# Editing a minibinder against a Mobilicoccus single-stranded DNA-binding protein

The target is a single-stranded DNA-binding protein from Mobilicoccus.

Target sequence: MNETYVTLRGNATEDPRIRTTGKGEAMITLRVASTRFRYDQEQHSYAEGPTNFVTVVAYRNLARHVATSVRKGDAVIVYGELQVDQWERDGRKGTSVEIKATTMGHDLHRGVSSFTRASQFEARRPPAPSVPAGSQVVDPARAETDEYVVAGA

The site spans a helix, neighboring strands and a largely looped stretch toward the C-terminus, and the binder has 69 residues.

Starting binder: MEELRKKARRLAKRLRKELPNHNVALKELNGRVLVFVNDKKGELVKLYIVEEDYIKEIDFDKGESRIIQ

The predicted pose of the binder on its target:
Amino acid sequence: MNETYVTLRGNATEDPRIRTTGKGEAMITLRVASTRFRYDQEQHSYAEGPTNFVTVVAYRNLARHVATSVRKGDAVIVYGELQVDQWERDGRKGTSVEIKATTMGHDLHRGVSSFTRASQFEARRPPAPSVPAGSQVVDPARAETDEYVVAGA
Amino acid sequence: MEELRKKARRLAKRLRKELPNHNVALKELNGRVLVFVNDKKGELVKLYIVEEDYIKEIDFDKGESRIIQ
Repeated sequence: MNETYVTLRGNATEDPRIRTTGKGEAMITLRVASTRFRYDQEQHSYAEGPTNFVTVVAYRNLARHVATSVRKGDAVIVYGELQVDQWERDGRKGTSVEIKATTMGHDLHRGVSSFTRASQFEARRPPAPSVPAGSQVVDPARAETDEYVVAGA
Repeated sequence: MEELRKKARRLAKRLRKELPNHNVALKELNGRVLVFVNDKKGELVKLYIVEEDYIKEIDFDKGESRIIQ
């Protein structure tokens, strides 16, 4: 009930790292650099300020879709729960700051992206063909798209 | 790009033979050539990223990725 939600804009500093939870759930981590810009009154322009590096964590289908969609350098916007953990190991103490992503996407203010609905990859059955497979395996040259290659030919 | 598409098609054909209970689909997204492997429930369990000199396999059930060609 006292969760803190934040929005972060930045760039992925590397490809998502693929992981799993102790229960075997899909998981990724993504390191995001968020650079602040400050207006320089003297030059009437914006200049780079400090950069924050934040680890973003995603689970289950969000993890799979981020791993499919986001790569090093991509501009992203992340919405999620701020998590701050204090830890101690070997007499050393530290603070871990992460965002547990509720969602994220490409930051379209800074680029373009293409989208595919998750439902387009549900399991398929071959349609009931008027001609049995062996004689009409779809030739990619006829269909202009890669997605026409379907199992069951 | 045509070579990447051909490479992905060969991979998809092999995967369909090896994983008859899975759905294998090819997609071009954001400048990448990809092969998706979904289980019977429609969940994406493996993703292949096809590049000129290699193919990267992501196995979501194992939480691992590796280069396989």

Initially, binder E43, L44, L47 and F60 meet the target helix bearing R64, A67 and T68, while binder K27, F36 and N38 gather around target F121. All structures and binding outcomes here are computed predictions, not measurements.

## K27Y+R32M+F36Y

Is predicted binding diminished by K27Y+R32M+F36Y? Yes, diminished. Binder K27 and F36 both lie against target F121 beforehand. Replacing binder R32 removes a positive charge near target R71, but any relief appears insufficient. The new contacts cannot be modelled reliably.

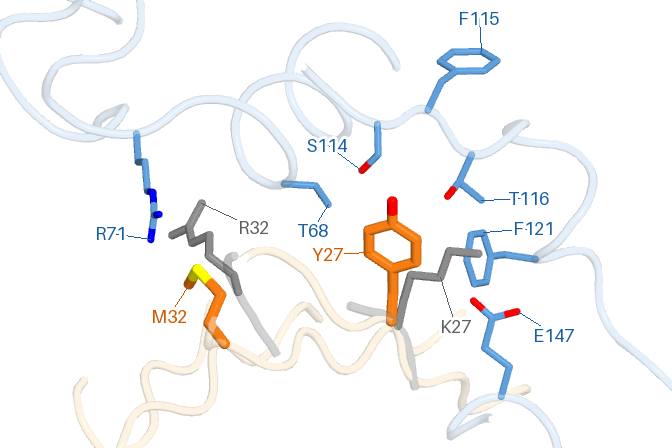
K27Y and R32M overlaid on the earlier pose near target R71, T116 and F121, with old side chains gray, new ones orange and target residues blue. The close-ups each come from a single predicted structure, whose polar contacts are dashed; a bond that most other predictions lack is treated as absent in the text.

## E43N+E51S

Is E43N+E51S a better binder than the running best? No, it is predicted to be poorer, and its placement is uncertain. Binder E51 has no steady partner, whereas E43 forms a salt bridge with target R64, so neutralizing E43 is the likelier cause.

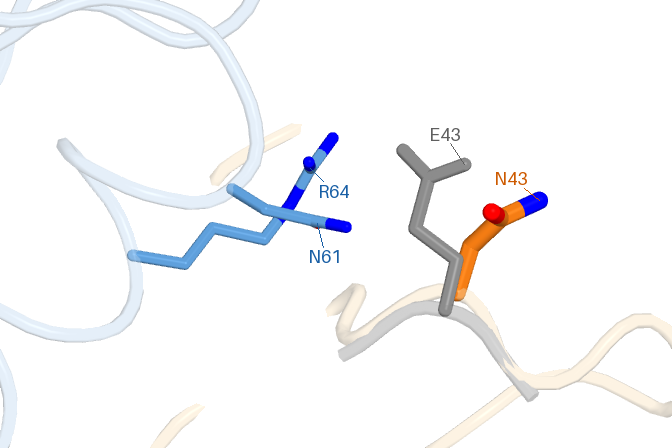
E43N overlaid on the earlier pose, beside target N61 and R64.

## F36Y+D61E+E64K

Should F36Y+D61E+E64K go into affinity maturation? No; it seems to undermine predicted binding. Binder D61 and E64 only graze the target, while F36 rests against target T68 and F121. An added hydroxyl may fit badly there, though no dependable structure shows this.

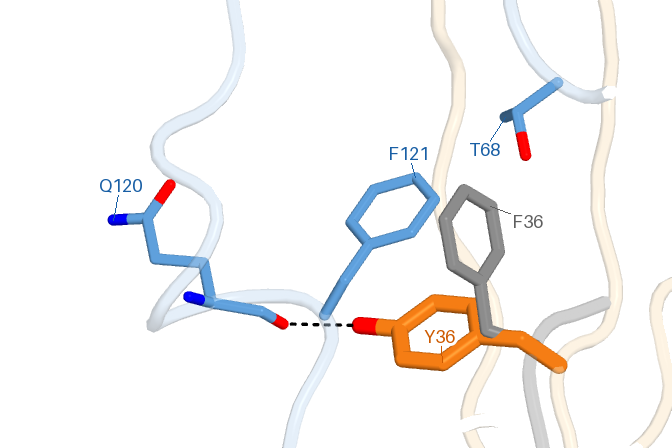
F36Y beside target T68, Q120 and F121.

## R9K+N23H

Does the binder bind better with R9K+N23H? No, the prediction is about the same. Binder N23 touches target A123, but neither new residue finds a steady partner. The binder shifts, trading its K27 contact with target T116 for a salt bridge from its E51 to target R71, perhaps an even exchange. The edits are not kept.

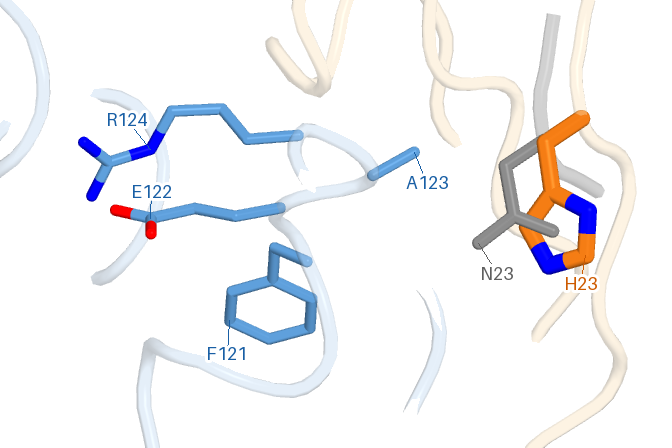
N23H beside target F121 through R124.

## R9L+E43W+L44K

Is modelled binding diminished by R9L+E43W+L44K? Yes, diminished, with no clear placement. Binder R9 is peripheral, but E43 and L44 both hold target R64. Removing the acid and adding a lysine beside that arginine plausibly turns attraction into repulsion.

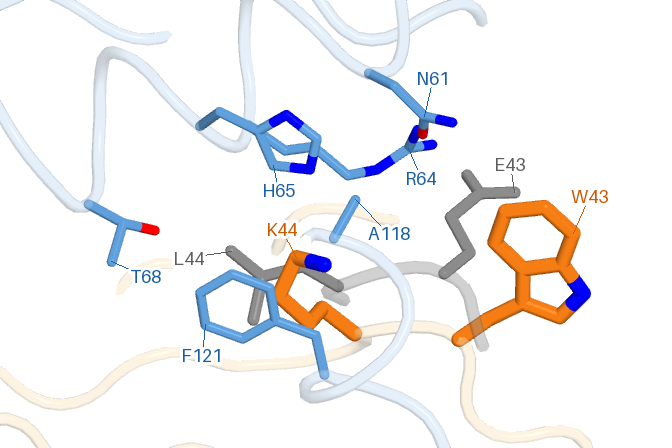
L44K and E43W near target R64, H65 and F121.

## L26I+L29P+E43D

Does L26I+L29P+E43D beat the running best? No, it is a poorer binder in the prediction, and its contacts are unresolved. Binder L26 and L29 only skim the target. Proline may disrupt their strand, or the shorter aspartate may struggle to reach target R64.

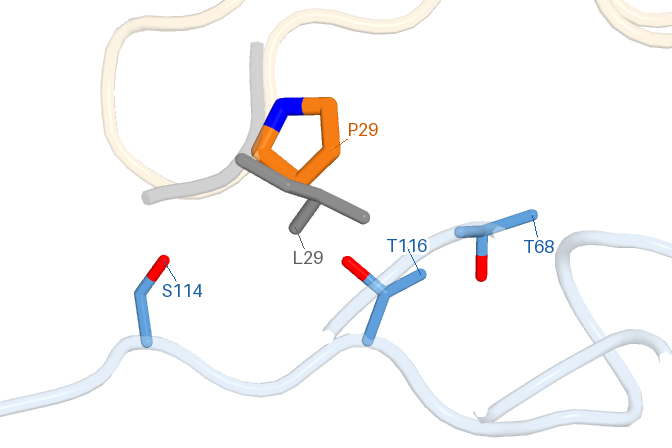
L29P near target T68, S114 and T116.

## L44W

Should L44W go into affinity maturation? Yes; it seems to boost predicted binding, and this design becomes the running best. In its binder loop, tryptophan keeps leucine's packing and backbone hydrogen bond with target R64 and also reaches target F121. The broad ring probably helps by bridging two parts of the site. The binder shifts too: among other changes, its K27 bonds to target Q120 and its E51 pairs with target R71, while its F36 leaves target T68.

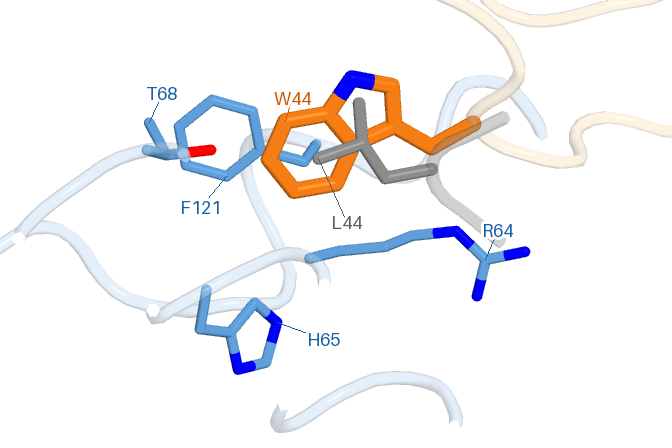
L44W among target R64, H65, T68 and F121.

## L34F

Does the binder bind better with L34F? No, it is expected to bind worse. Binder L34, on the second strand, just brushes target T68. A rigid ring may crowd its present neighbors, although the modelled complex is too uncertain to tell.

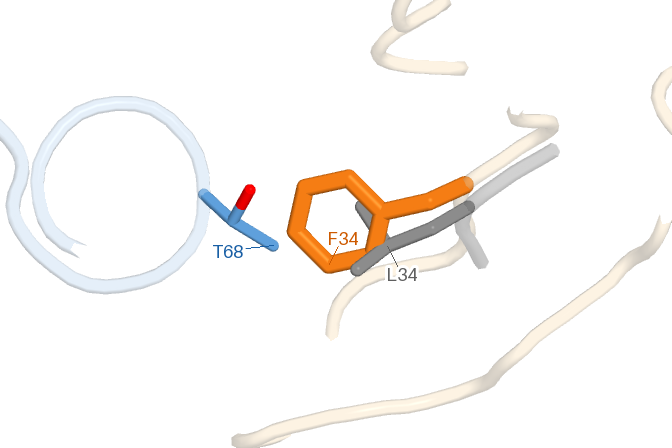
L34F beside target T68.

## I58R+F60Y

Is predicted binding diminished by I58R+F60Y? Yes, greatly. Binder I58 covers target I18, and F60 nestles against target A26, R64 and A67. No reliable arrangement emerges, but a charge and a hydroxyl probably suit this largely nonpolar patch poorly.

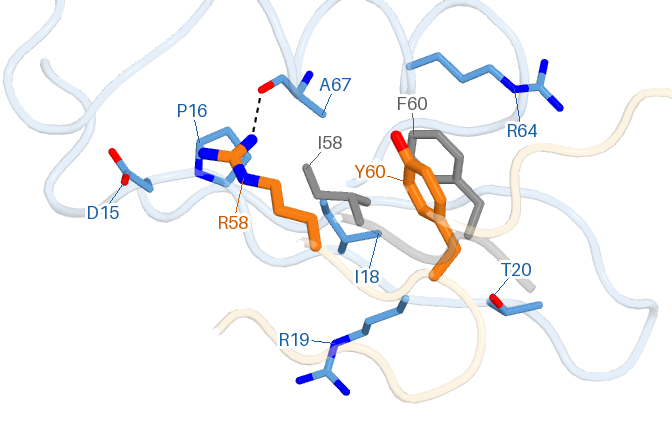
F60Y and I58R near target I18, R64 and A67.

## R32D+F60L

Is R32D+F60L a better binder than the running best? No, it is predicted to be far poorer, with no settled position. Aspartate could in principle attract target R71, but it gives up binder R32's packing there, and leucine may underfill the space binder F60 occupies.

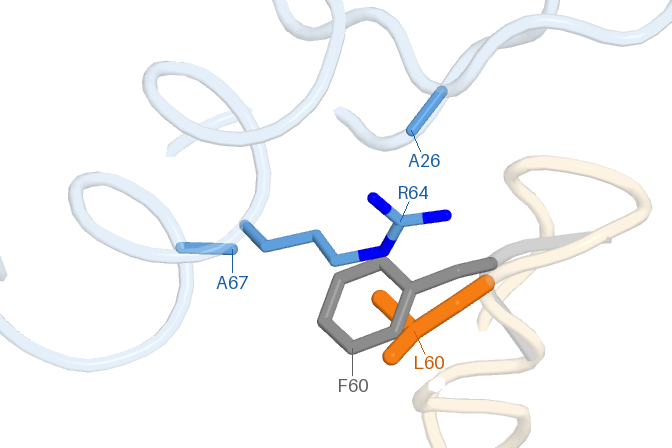
F60L overlaid on the earlier pose, against target A26, R64 and A67.

## N38D

Should N38D go into affinity maturation? No; it seems to undermine predicted binding severely. Binder N38 hydrogen-bonds to the backbone of target F121 and touches target A123. Aspartate's side chain cannot donate a hydrogen bond, which may matter in this arrangement; its own contacts are unknown.

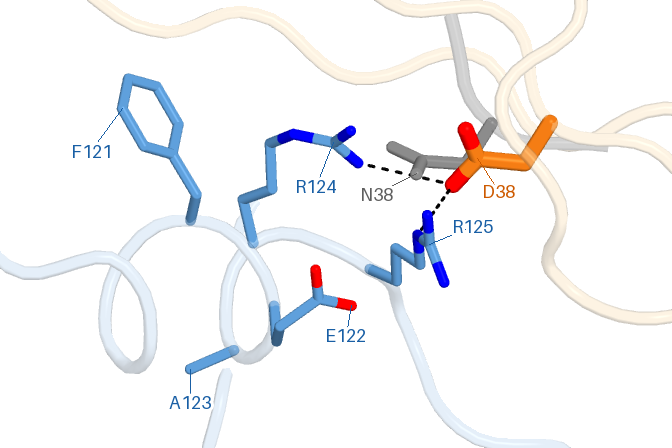
N38D beside target F121 through R125.

## N23Y+N30Q

Does the binder bind better with N23Y+N30Q? Yes, the prediction is better, and both edits carry forward. The contacts do not explain why. Binder Y23 only grazes target A123 through R125, where N23 sits firmly against A123, and binder Q30 loses asparagine's bond to the backbone of target S114.

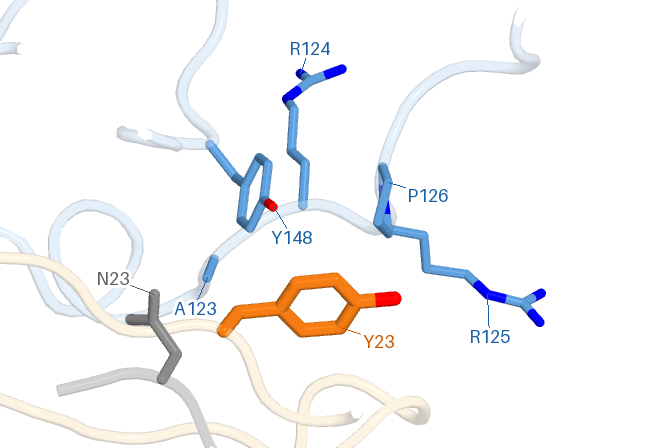
N23Y near target A123, R124 and R125.

## L34F+F36I+N38D

Is predicted binding diminished by L34F+F36I+N38D? No; it is enhanced, and all three join the running best. As the binder repositions, its F34 settles onto target T68, and its I36 spans target F121, E122 and A123, where F36 meets only F121. Binder D38 bonds to the target backbone at A123 and R124 instead of F121. Elsewhere, binder A25 gains target A123, while binder K56 loses a salt bridge to target D15.

L34F and N38D each fare badly alone, so context matters. The smaller I36 may make room for F34 and let aspartate face backbone NH groups, but the intervening N23Y+N30Q could also contribute.

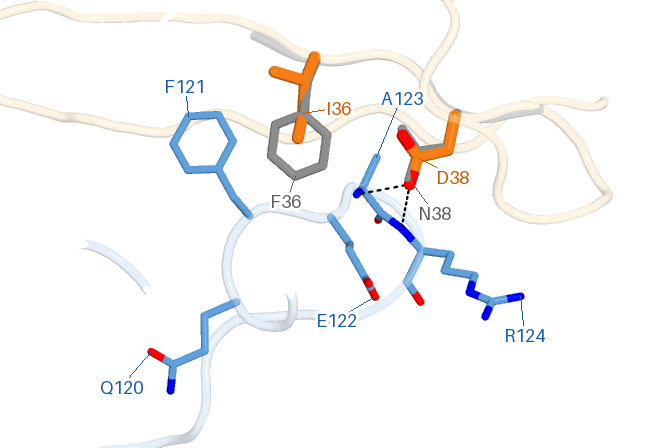
N38D and F36I along target Q120 through R124.

## A25Y+L47V+F60I

Does A25Y+L47V+F60I beat the running best? No, it is modelled as a far poorer binder that cannot be placed reliably. Tyrosine may be too large where binder A25 meets target A123. Shrinking binder L47 and F60 may also leave gaps around target A67.

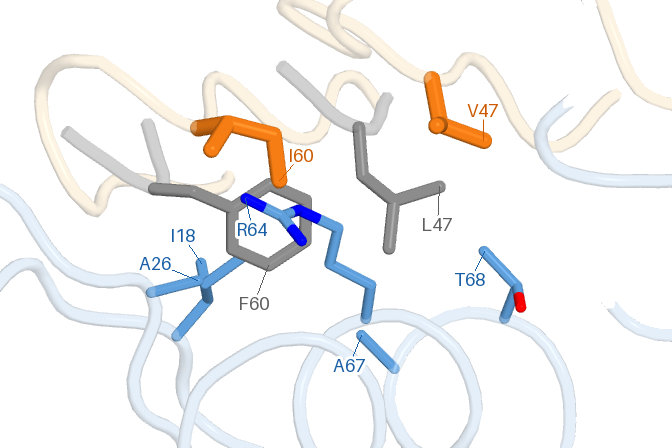
F60I and L47V near target I18, A26, R64, A67 and T68.

## R9A+Q30N+D61R

Should R9A+Q30N+D61R go into affinity maturation? Yes; it seems to boost computed binding, and all three are kept. Binder N30 regains hydrogen bonds to the backbone and side chain of target S114, which Q30 merely brushes. Binder position 9 still lacks a steady partner, and position 61 keeps its backbone bond to target T20. The restored bonds are a plausible explanation, though no design isolates them.

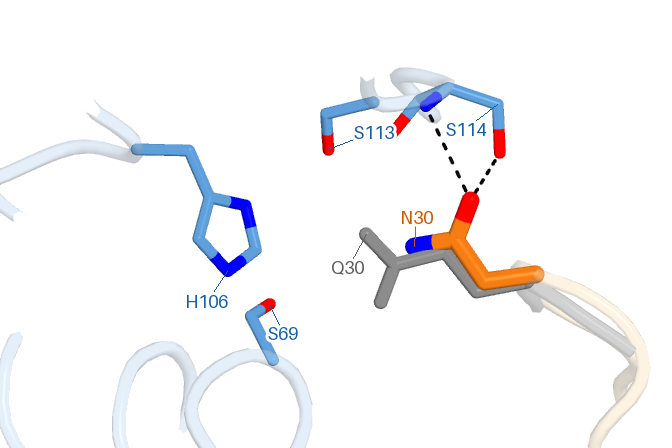
Q30N near target S113 and S114.

## E64W

Does the binder bind better with E64W? No, about the same by prediction, so the edit is dropped. Either side chain on this binder strand only skims target I18, suggesting that bulk adds little here. Binder K56 regains its salt bridge to target D15 without evident benefit.

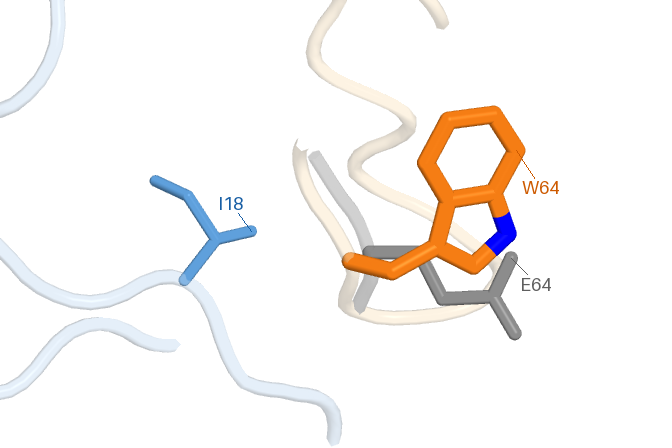
E64W beside target I18.

## D38T+F60L+R61F

Is expected binding diminished by D38T+F60L+R61F? Yes, sharply, and the new geometry is unclear. Binder R61 holds target T20 through its backbone, so likelier costs are losing binder D38's bond to target A123 and binder F60's ring against the target helix.

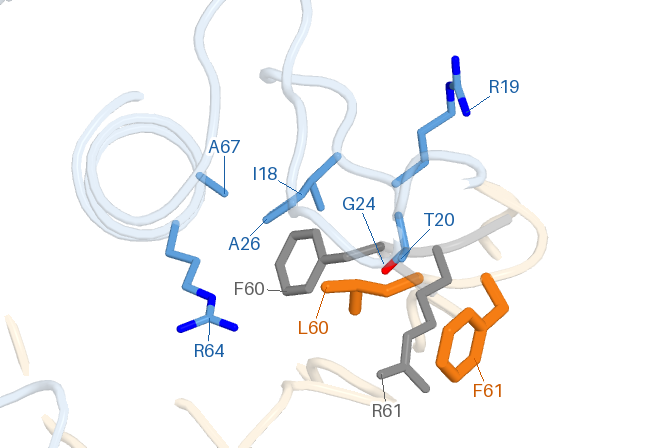
F60L and R61F near target T20, A26, R64 and A67.

## L29M+R32N+W44I

Is L29M+R32N+W44I a better binder than the running best? No, it is predicted to be far poorer, with no trustworthy structure. Binder L29 makes only light contacts, but isoleucine probably cannot span target R64 and F121 as binder W44 does. Losing binder R32's packing against target R71 may add to the cost.

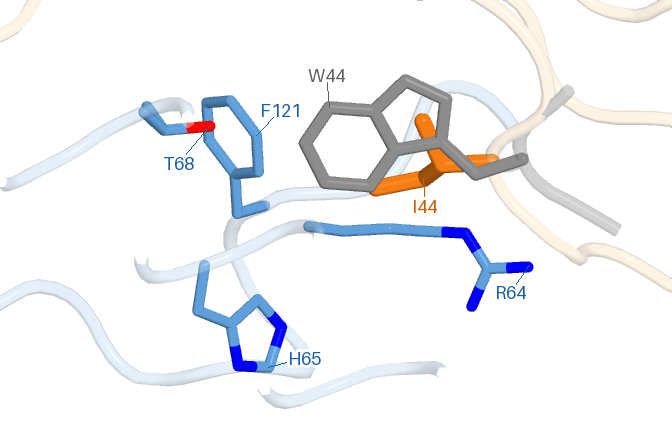
W44I among target R64, H65, T68 and F121.

## The design with R9A+N23Y+L34F+F36I+N38D+L44W+D61R

This is the overall best, predicted to bind far better than the start, with a confidently modelled interface.

Final binder: MEELRKKAARLAKRLRKELPNHYVALKELNGRVFVIVDDKKGEWVKLYIVEEDYIKEIDFRKGESRIIQ

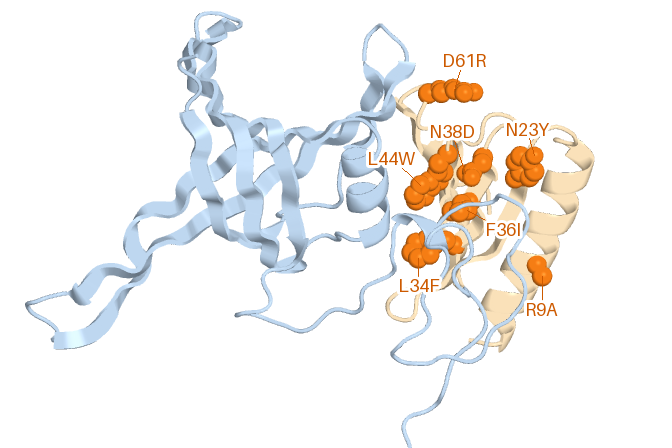
The whole final complex, with the target pale blue, the binder pale orange and side chains that differ from the start as orange spheres.

## What this target wants

Along the target helix, the predictions favor large hydrophobic side chains: binder W44 bridging target R64 and F121, binder F60 against target A26, R64 and A67, and binder L47 and I58 alongside. Binder E43 supplies an acid for target R64.

Toward the target's C-terminus, they favor binder F34, I36 and D38 as a set, with a small A25 nearby, and binder N30 bonding to target S114.

They disfavor L34F or N38D alone in the earlier setting. Every design replacing binder E43, F60 or R32 also fares worse, even though R32 sits beside a like charge. Those replacements always accompany other edits, so avoiding them is a precaution, and no single one is shown to be the cause.